Substitutions in a nanobody designed against ribosomal protein S16

The starting design was a nanobody (VHH) modelled against 30S ribosomal protein S16 from Candidatus Amesbacteria. Its CDR3 ran along the target strand spanning K44 to N49 and reached the neighbouring helices. CDR2 sat by the target's Y39, K66 and L70, while CDR1 met K44 and the C-terminal tail.

Target sequence: MLTIRLAPTGKKGRIQYRISVVENKSKLTGDPVEVLGFYNPHDKQLQCNQDRLKYWVSKGAVVSSKVKSLCLTS

Starting design: QVQLQESGGGLVQAGGSLRLSCAASGRTSSIIEYGWFRQAPGKEREFVTAIHLIFDTINYADSVKGRFTISRDNAKNTAYLQMNSLKPEDTAVYYCAGLAPKLGVIVTLKDYWGQGTQVTVSS

The two are predicted to dock like this:
Amino acid sequence: MLTIRLAPTGKKGRIQYRISVVENKSKLTGDPVEVLGFYNPHDKQLQCNQDRLKYWVSKGAVVSSKVKSLCLTS
Amino acid sequence: QVQLQESGGGLVQAGGSLRLSCAASGRTSSIIEYGWFRQAPGKEREFVTAIHLIFDTINYADSVKGRFTISRDNAKNTAYLQMNSLKPEDTAVYYCAGLAPKLGVIVTLKDYWGQGTQVTVSS
């Protein structure tokens, strides 16, 4: 099952997120199929490739609620 | 597409309390963060507090911890700042800020600001 979710990265206290398409069922492992962008809550920076996100949704990927809020809510 | 309007400012004696409101209108469902900032005359605008709606986290500036509380009412699209134990040093124009995605081929963040409300704390 493909999901699109936030993958944490960075140091404790300054966590950033990759917006990632992942195949693996486990939340603990797995390289992403594609990285669609990033979200830095500390610097208030977001980049999310909406076209690639919509492509993966058309292929059956399930979008997490957090990614939906960042990339799809208007 | 988002407008913010602060209210609740005024004159209060040291040790007193005020509650500020920030009413959001427009595309309010897209807001992911509310923040409060303040600016005293001749000083740079400084961060006071923020509430992140996606992660349900709150941050306070050290100078207001324990005295100020941020909250929100999603049904009313309103953020609040409860200010207790006010000091003359809290005198400033208080601004509400909202942060929301701007949709497009590459989605980015856009900040929105209110016009500010004056808080004056007399000694």
């Amino acid at each position: 099952m493909l999901t699109i979710r936030l993958a944490p990265t960075g140091k404790k206290g300054r966590i950033q997120y990759r917006i990632s398409v992942v195949e693996n069922k486990s939340k603990l492992t797995g390289d992403p199929v594609e990285v669609l962008g990033f979200y830095n809550p500390h610097d208030k920076q977001l980049q999310c490739n909406q076209d690639r996100l919509k492509y993966w949704v058309s292929k059956g990927a399930v979008v997490s609620s957090k990614v939906k809020s960042l990339c799809l809510t208007s | 597409q988002v407008q913010l309007q602060e209210s609740g400012g005024g004159l209060v004696q040291a040790g007193g309390s005020l509650r500020l409101s920030c009413a959001a209108s427009g595309r309010t469902s897209s807001i992911i963060e509310y923040g409060w900032f303040r600016q005293a005359p001749g000083k740079e605008r400084e961060f006071v507090t923020a509430i992140h709606l996606i992660f349900d986290t709150i941050n306070y500036a050290d100078s207001v911890k324990g005295r100020f509380t941020i909250s929100r009412d999603n049904a009313k699209n309103t953020a609040y700042l409860q200010m207790n134990s006010l000091k003359p040093e809290d005198t400033a124009v208080y601004y509400c800020a909202g942060l929301a995605p701007k949709l497009g081929v590459i989605v980015t963040l856009k900040d929105y600001w209110g016009q500010g409300t004056q808080v004056t704390v007399s000694s």

Residues are numbered sequentially along each chain, without an antibody numbering scheme. All structures and effects on binding were computational predictions, not measurements. Each trial made substitutions in the binder and was compared with the parent sequence, the best design up to that point.

Trial 1 tested S29D+L109A. In CDR1, S29 had hydrogen-bonded to the backbone of target S74, and in CDR3, L109 had rested against target Y39, K44, Q45 and L46. The variant ranked lower. D29 made no lasting contact, A109 reached only L46, and binder R27 and S30 lost their hold on the tail. Either substitution could have been responsible.

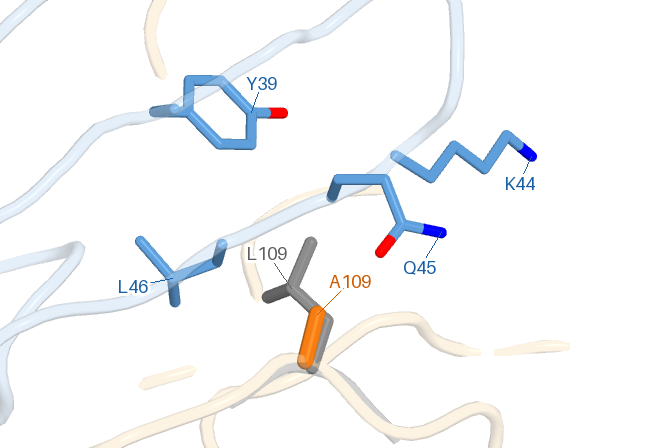
L109A beside target Y39, K44, Q45 and L46, with the old side chain gray, the new one orange and target residues blue. Only one of the repeated predictions is pictured each time, with dashes for its possible hydrogen bonds; some don't hold up in repeat predictions, and the text doesn't count them.

Trial 2 combined I106F+L109W in CDR3, where I106 had lain against target Q47 and N49, and L109 against Y39 and K44 to L46. This design was a far poorer predicted binder and could not be placed reliably on the target. The aromatic rings may have been too bulky for the space along the strand, although their effects were not separated.

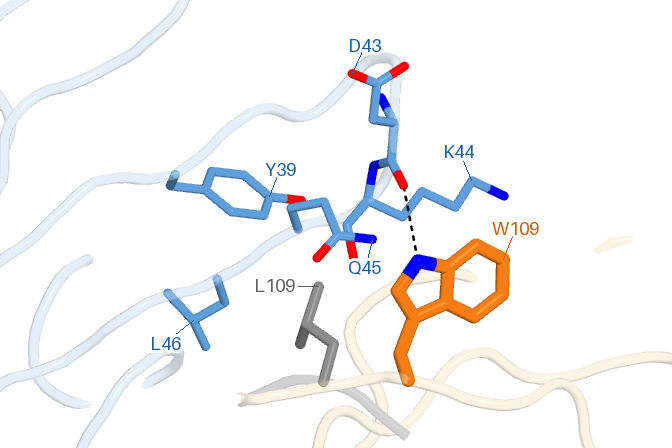
L109W with target Y39, D43, K44, Q45 and L46.

Trial 3 introduced L103I+G104Y, also in CDR3. L103 had contacted target L72 and S74, whereas G104 only grazed Q50. The pair strongly underperformed in silico, leaving the binding geometry uncertain. Branching closer to the backbone at 103, or losing glycine's flexibility at 104, might have distorted the loop.

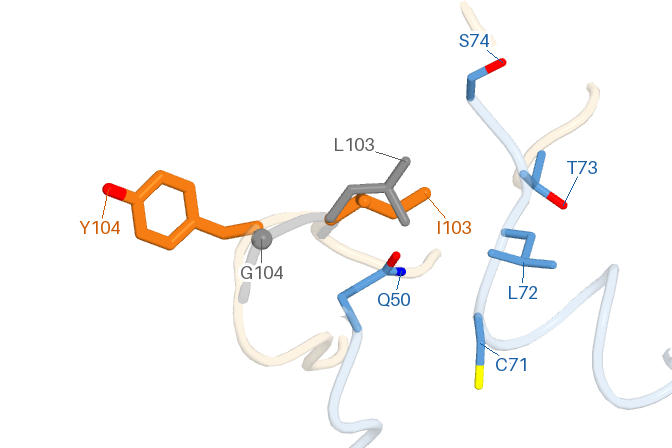
L103I+G104Y with target Q50, C71, L72, T73 and S74.

In trial 4, I106Y+V107I altered adjacent CDR3 residues. I106 had met target Q47 and N49, while V107 shared a backbone hydrogen bond with C48 and nestled among C48, Q50 and C71. The design ranked much lower, with no dependable complex. Both side chains grew, so crowding at either could have disrupted the backbone pairing.

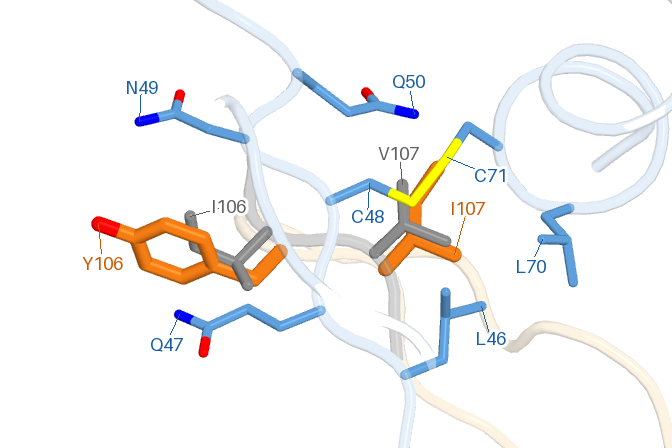
I106Y+V107I with target L46 to Q50, L70 and C71.

Trial 5 made L109F alone, replacing the leucine that lay across target Y39 and K44 to L46. The variant was expected to be a much weaker binder, and its position on the target was unresolved. Phenylalanine is also hydrophobic, so the likely problem was the size and rigidity of its ring, consistent with the tryptophan in trial 2.

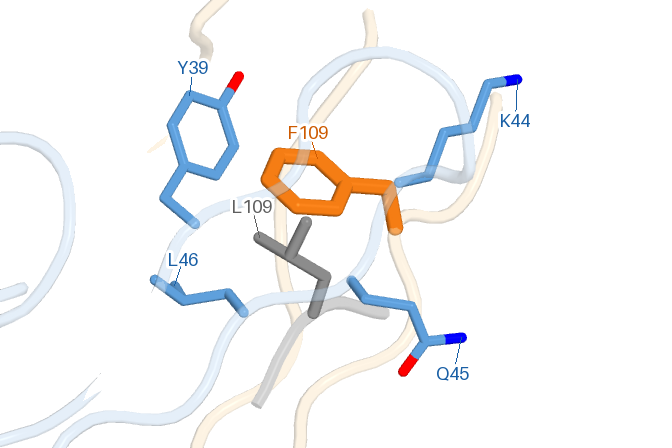
L109F with target Y39, K44, Q45 and L46.

Trial 6 placed prolines in CDR3 through V105P+K110P. The backbone of V105 had hydrogen-bonded to that of target Q50, and K110 had no persistent contact. The design ranked far below the parent sequence and yielded no trustworthy pose. Proline restricts the backbone and removes its amide hydrogen, which could have upset the loop at either position.

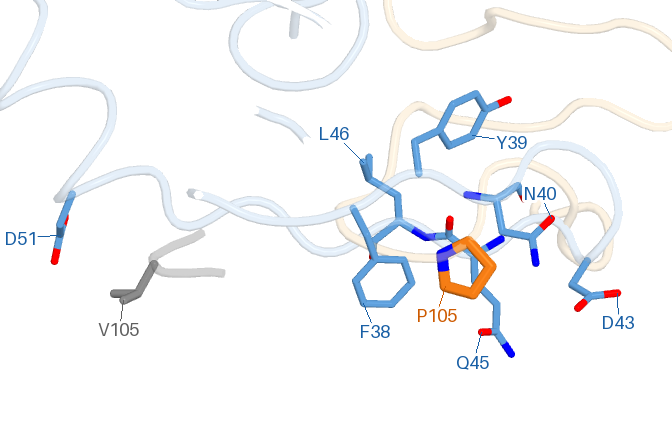
V105P, laid onto the parent's pose, with target F38, Y39, N40, D43, Q45, L46 and D51.

Trial 7 tested V107H, at the valine that paired with the backbone of target C48 and sat against Q50 and C71. The result was a much poorer predicted binder without a well-defined pose. A larger, polar ring probably fitted badly where a compact hydrophobic group had lain between the target's strand and helices.

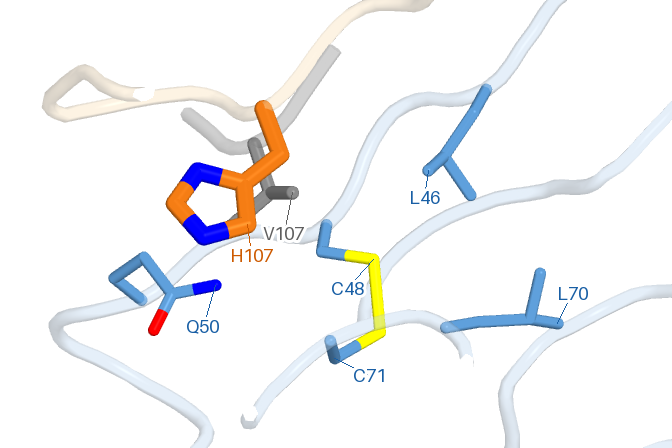
V107H with target L46, C48, Q50, L70 and C71.

Trial 8 used L103F+L109F, exchanging the leucine beside target L72 and S74 and the one beside Y39 and K44 to L46. It underperformed by a wide margin in silico, with no reliable placement. L109F alone had done the same, so little could be learned about F103.

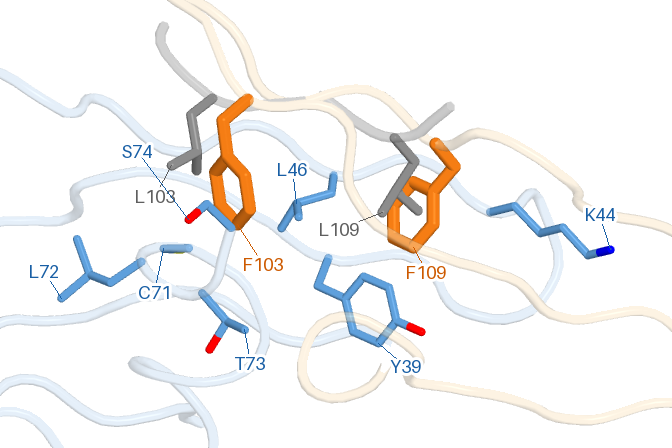
L103F+L109F with target Y39, K44, L46 and C71 to S74.

Trial 9 paired I32V+G104L. I32 in CDR1 had brushed target Y39, S69 and L70, and G104 had lightly touched Q50. The variant ranked much lower, and the modelled complex was uncertain. Such marginal contacts did not explain the result, though a change in loop shape might.

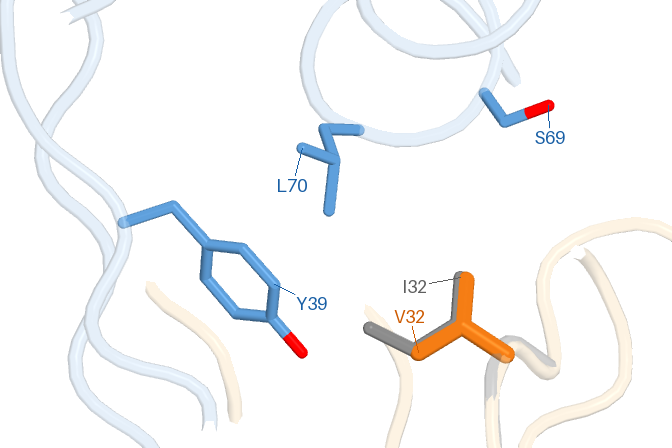
I32V, laid onto the parent's pose, with target Y39, S69 and L70.

Trial 10 made I106N, at the isoleucine lying over target Q47 and N49. This variant was expected to be a far weaker binder and had no credible pose. Although those target neighbours are polar, an amide did not suit the position. Isoleucine may have mattered for its branched, nonpolar shape, which favors an extended backbone.

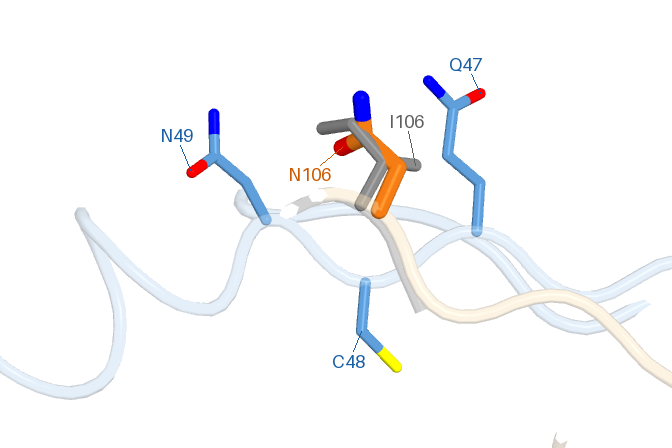
I106N with target Q47, C48 and N49.

Trial 11 combined I54L+V105P. I54 in CDR2 had leaned on target K66, S69 and L70, and V105 had formed the backbone hydrogen bond with Q50. The design ranked higher and became the parent sequence. L54 kept S69 and L70 but left K66, and binder F55 lost target L6. P105 preserved the Q50 bond, presumably through its carbonyl oxygen. Proline may have stiffened the loop usefully, but neither substitution could be credited alone. Its tolerance here pointed to K110P as the likelier problem in trial 6.

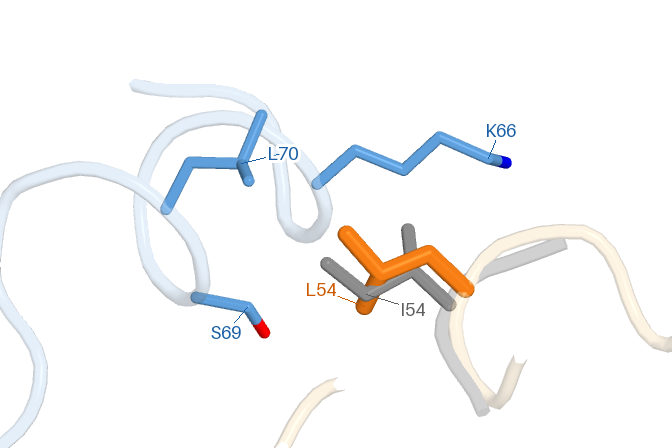
I54L with target K66, S69 and L70.

Trial 12 introduced P101T at a CDR3 residue resting on target L70. It outperformed the parent sequence in silico and was carried forward. T101 still met L70, while target T73 gained a contact with binder L103 and lost one with S30. Threonine may have freed the backbone to settle against the tail while keeping a compact side chain beside L70.

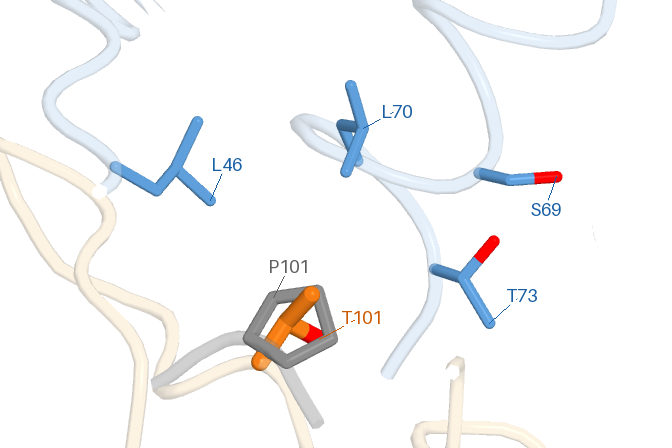
P101T with target L46, S69, L70 and T73.

Trial 13 tested L54G, removing the CDR2 side chain that covered target S69 and L70. The variant ranked far lower and could not be positioned with confidence. Isoleucine and leucine had both supported a complex, suggesting that this patch of helix needed a hydrophobic partner. Glycine may also have loosened the loop.

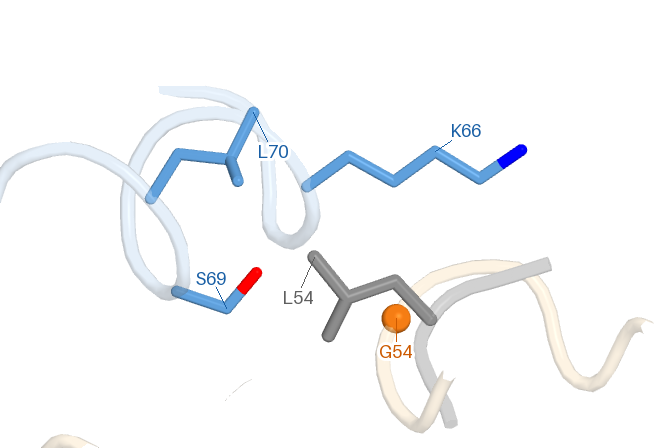
L54G with target K66, S69 and L70.

Trial 14 made H52N in CDR2, where the histidine had hydrogen-bonded to target Y39. The design was a better predicted binder and replaced the parent sequence. N52 retained the bond, binder E33 added close packing to its salt bridge with target K44, and L54 lost S69. The smaller amide perhaps satisfied the tyrosine while allowing a closer fit nearby.

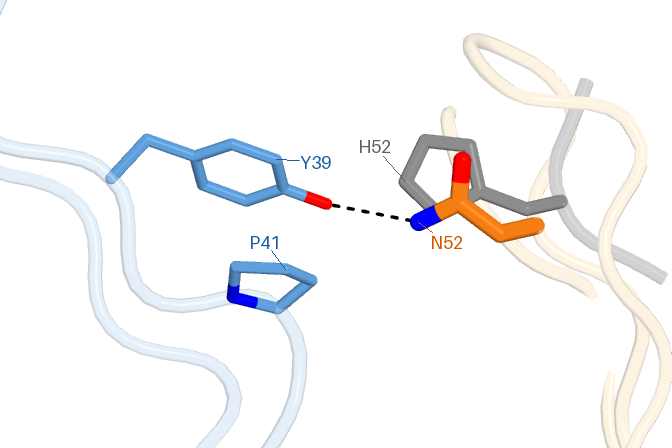
H52N with target Y39 and P41.

Trial 15 joined S30H+G104L, at residues that only skimmed target T73 and Q50, respectively. The pair markedly underperformed in silico. H30 made fuller contact with T73, but binder S29 lost its hydrogen bond to S74, and L104 remained at the fringe of Q50. Either a shifted CDR1 or the loss of glycine could have outweighed the added contact.

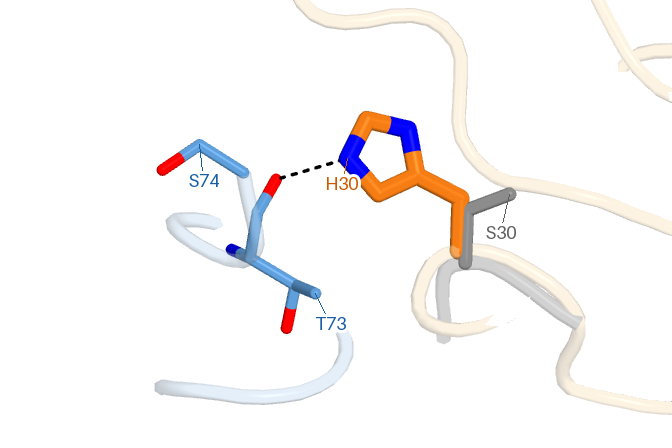
S30H with target T73 and S74.

Trial 16 tested G104L+T108Y in CDR3, where G104 had just reached target Q50 and T108 had grazed L46. It was expected to be a much weaker binder. Both new side chains stayed equally peripheral, so the contacts offered no explanation. Every variant lacking G104 had fared badly, suggesting a structural role for the glycine, although it was never substituted alone.

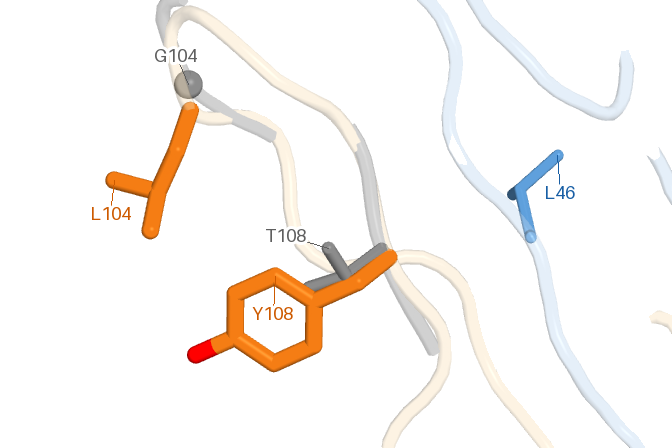
G104L+T108Y with target L46.

Trial 17 made T101L, at the threonine adjoining target L70. The variant ranked lower. L101 kept that contact and binder L54 regained K66, but S29 and L103 both lost target S74. The longer side chain may have nudged the binder away from the tail, which both proline and threonine had left in contact.

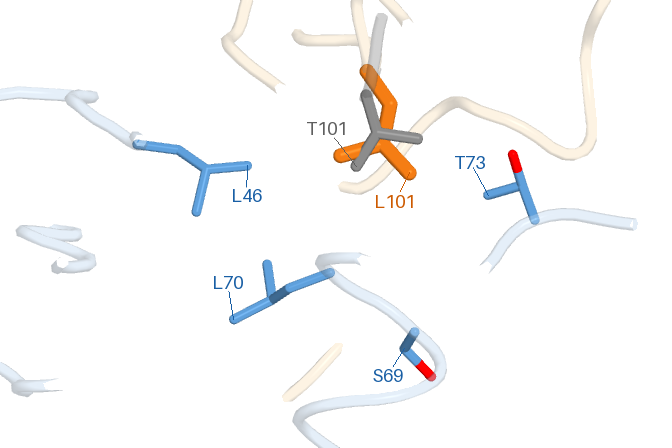
T101L with target L46, S69, L70 and T73.

The best design was that of trial 14, carrying H52N+I54L+P101T+V105P. It ranked far higher than the starting design, and its interface was predicted with confidence.

Final design: QVQLQESGGGLVQAGGSLRLSCAASGRTSSIIEYGWFRQAPGKEREFVTAINLLFDTINYADSVKGRFTISRDNAKNTAYLQMNSLKPEDTAVYYCAGLATKLGPIVTLKDYWGQGTQVTVSS

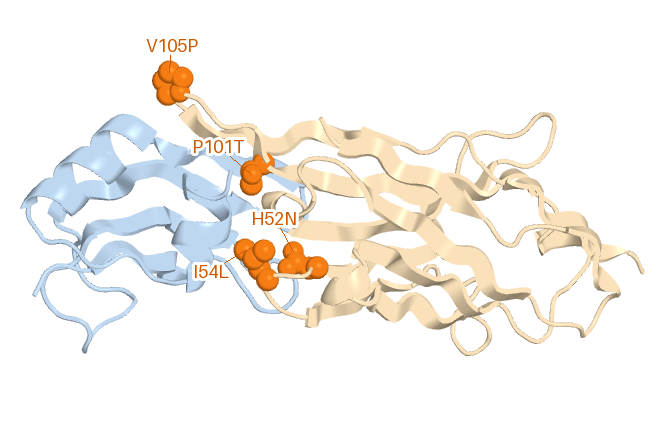
The whole final complex, with the target pale blue, the binder pale orange and side chains that differ from the start as orange spheres.

Overall, the predictions favored a CDR3 whose backbone bonded to target C48 and Q50 through binder positions 107 and 105, with proline accepted at 105. This stretch was best served by aliphatic side chains: I106 over target Q47 and N49, a compact V107 against C48, Q50 and C71, and L109 along K44 to L46. Around target L70, the predictions favored a hydrophobic residue at 54 and threonine over proline or leucine at 101. Target Y39 was best matched by a small hydrogen-bonding partner, N52. Binder F55 against Y17, Y39 and K66, and E33 paired with K44, persisted but were never varied. R27, S29 and L103 held the target's tail at T73 and S74.

The predictions argued against an aromatic ring at 109, histidine at 107, asparagine at 106 and glycine at 54. Less certainly, because the evidence came from combined substitutions, they also disfavored aromatic residues at 106, proline at 110 and replacing G104.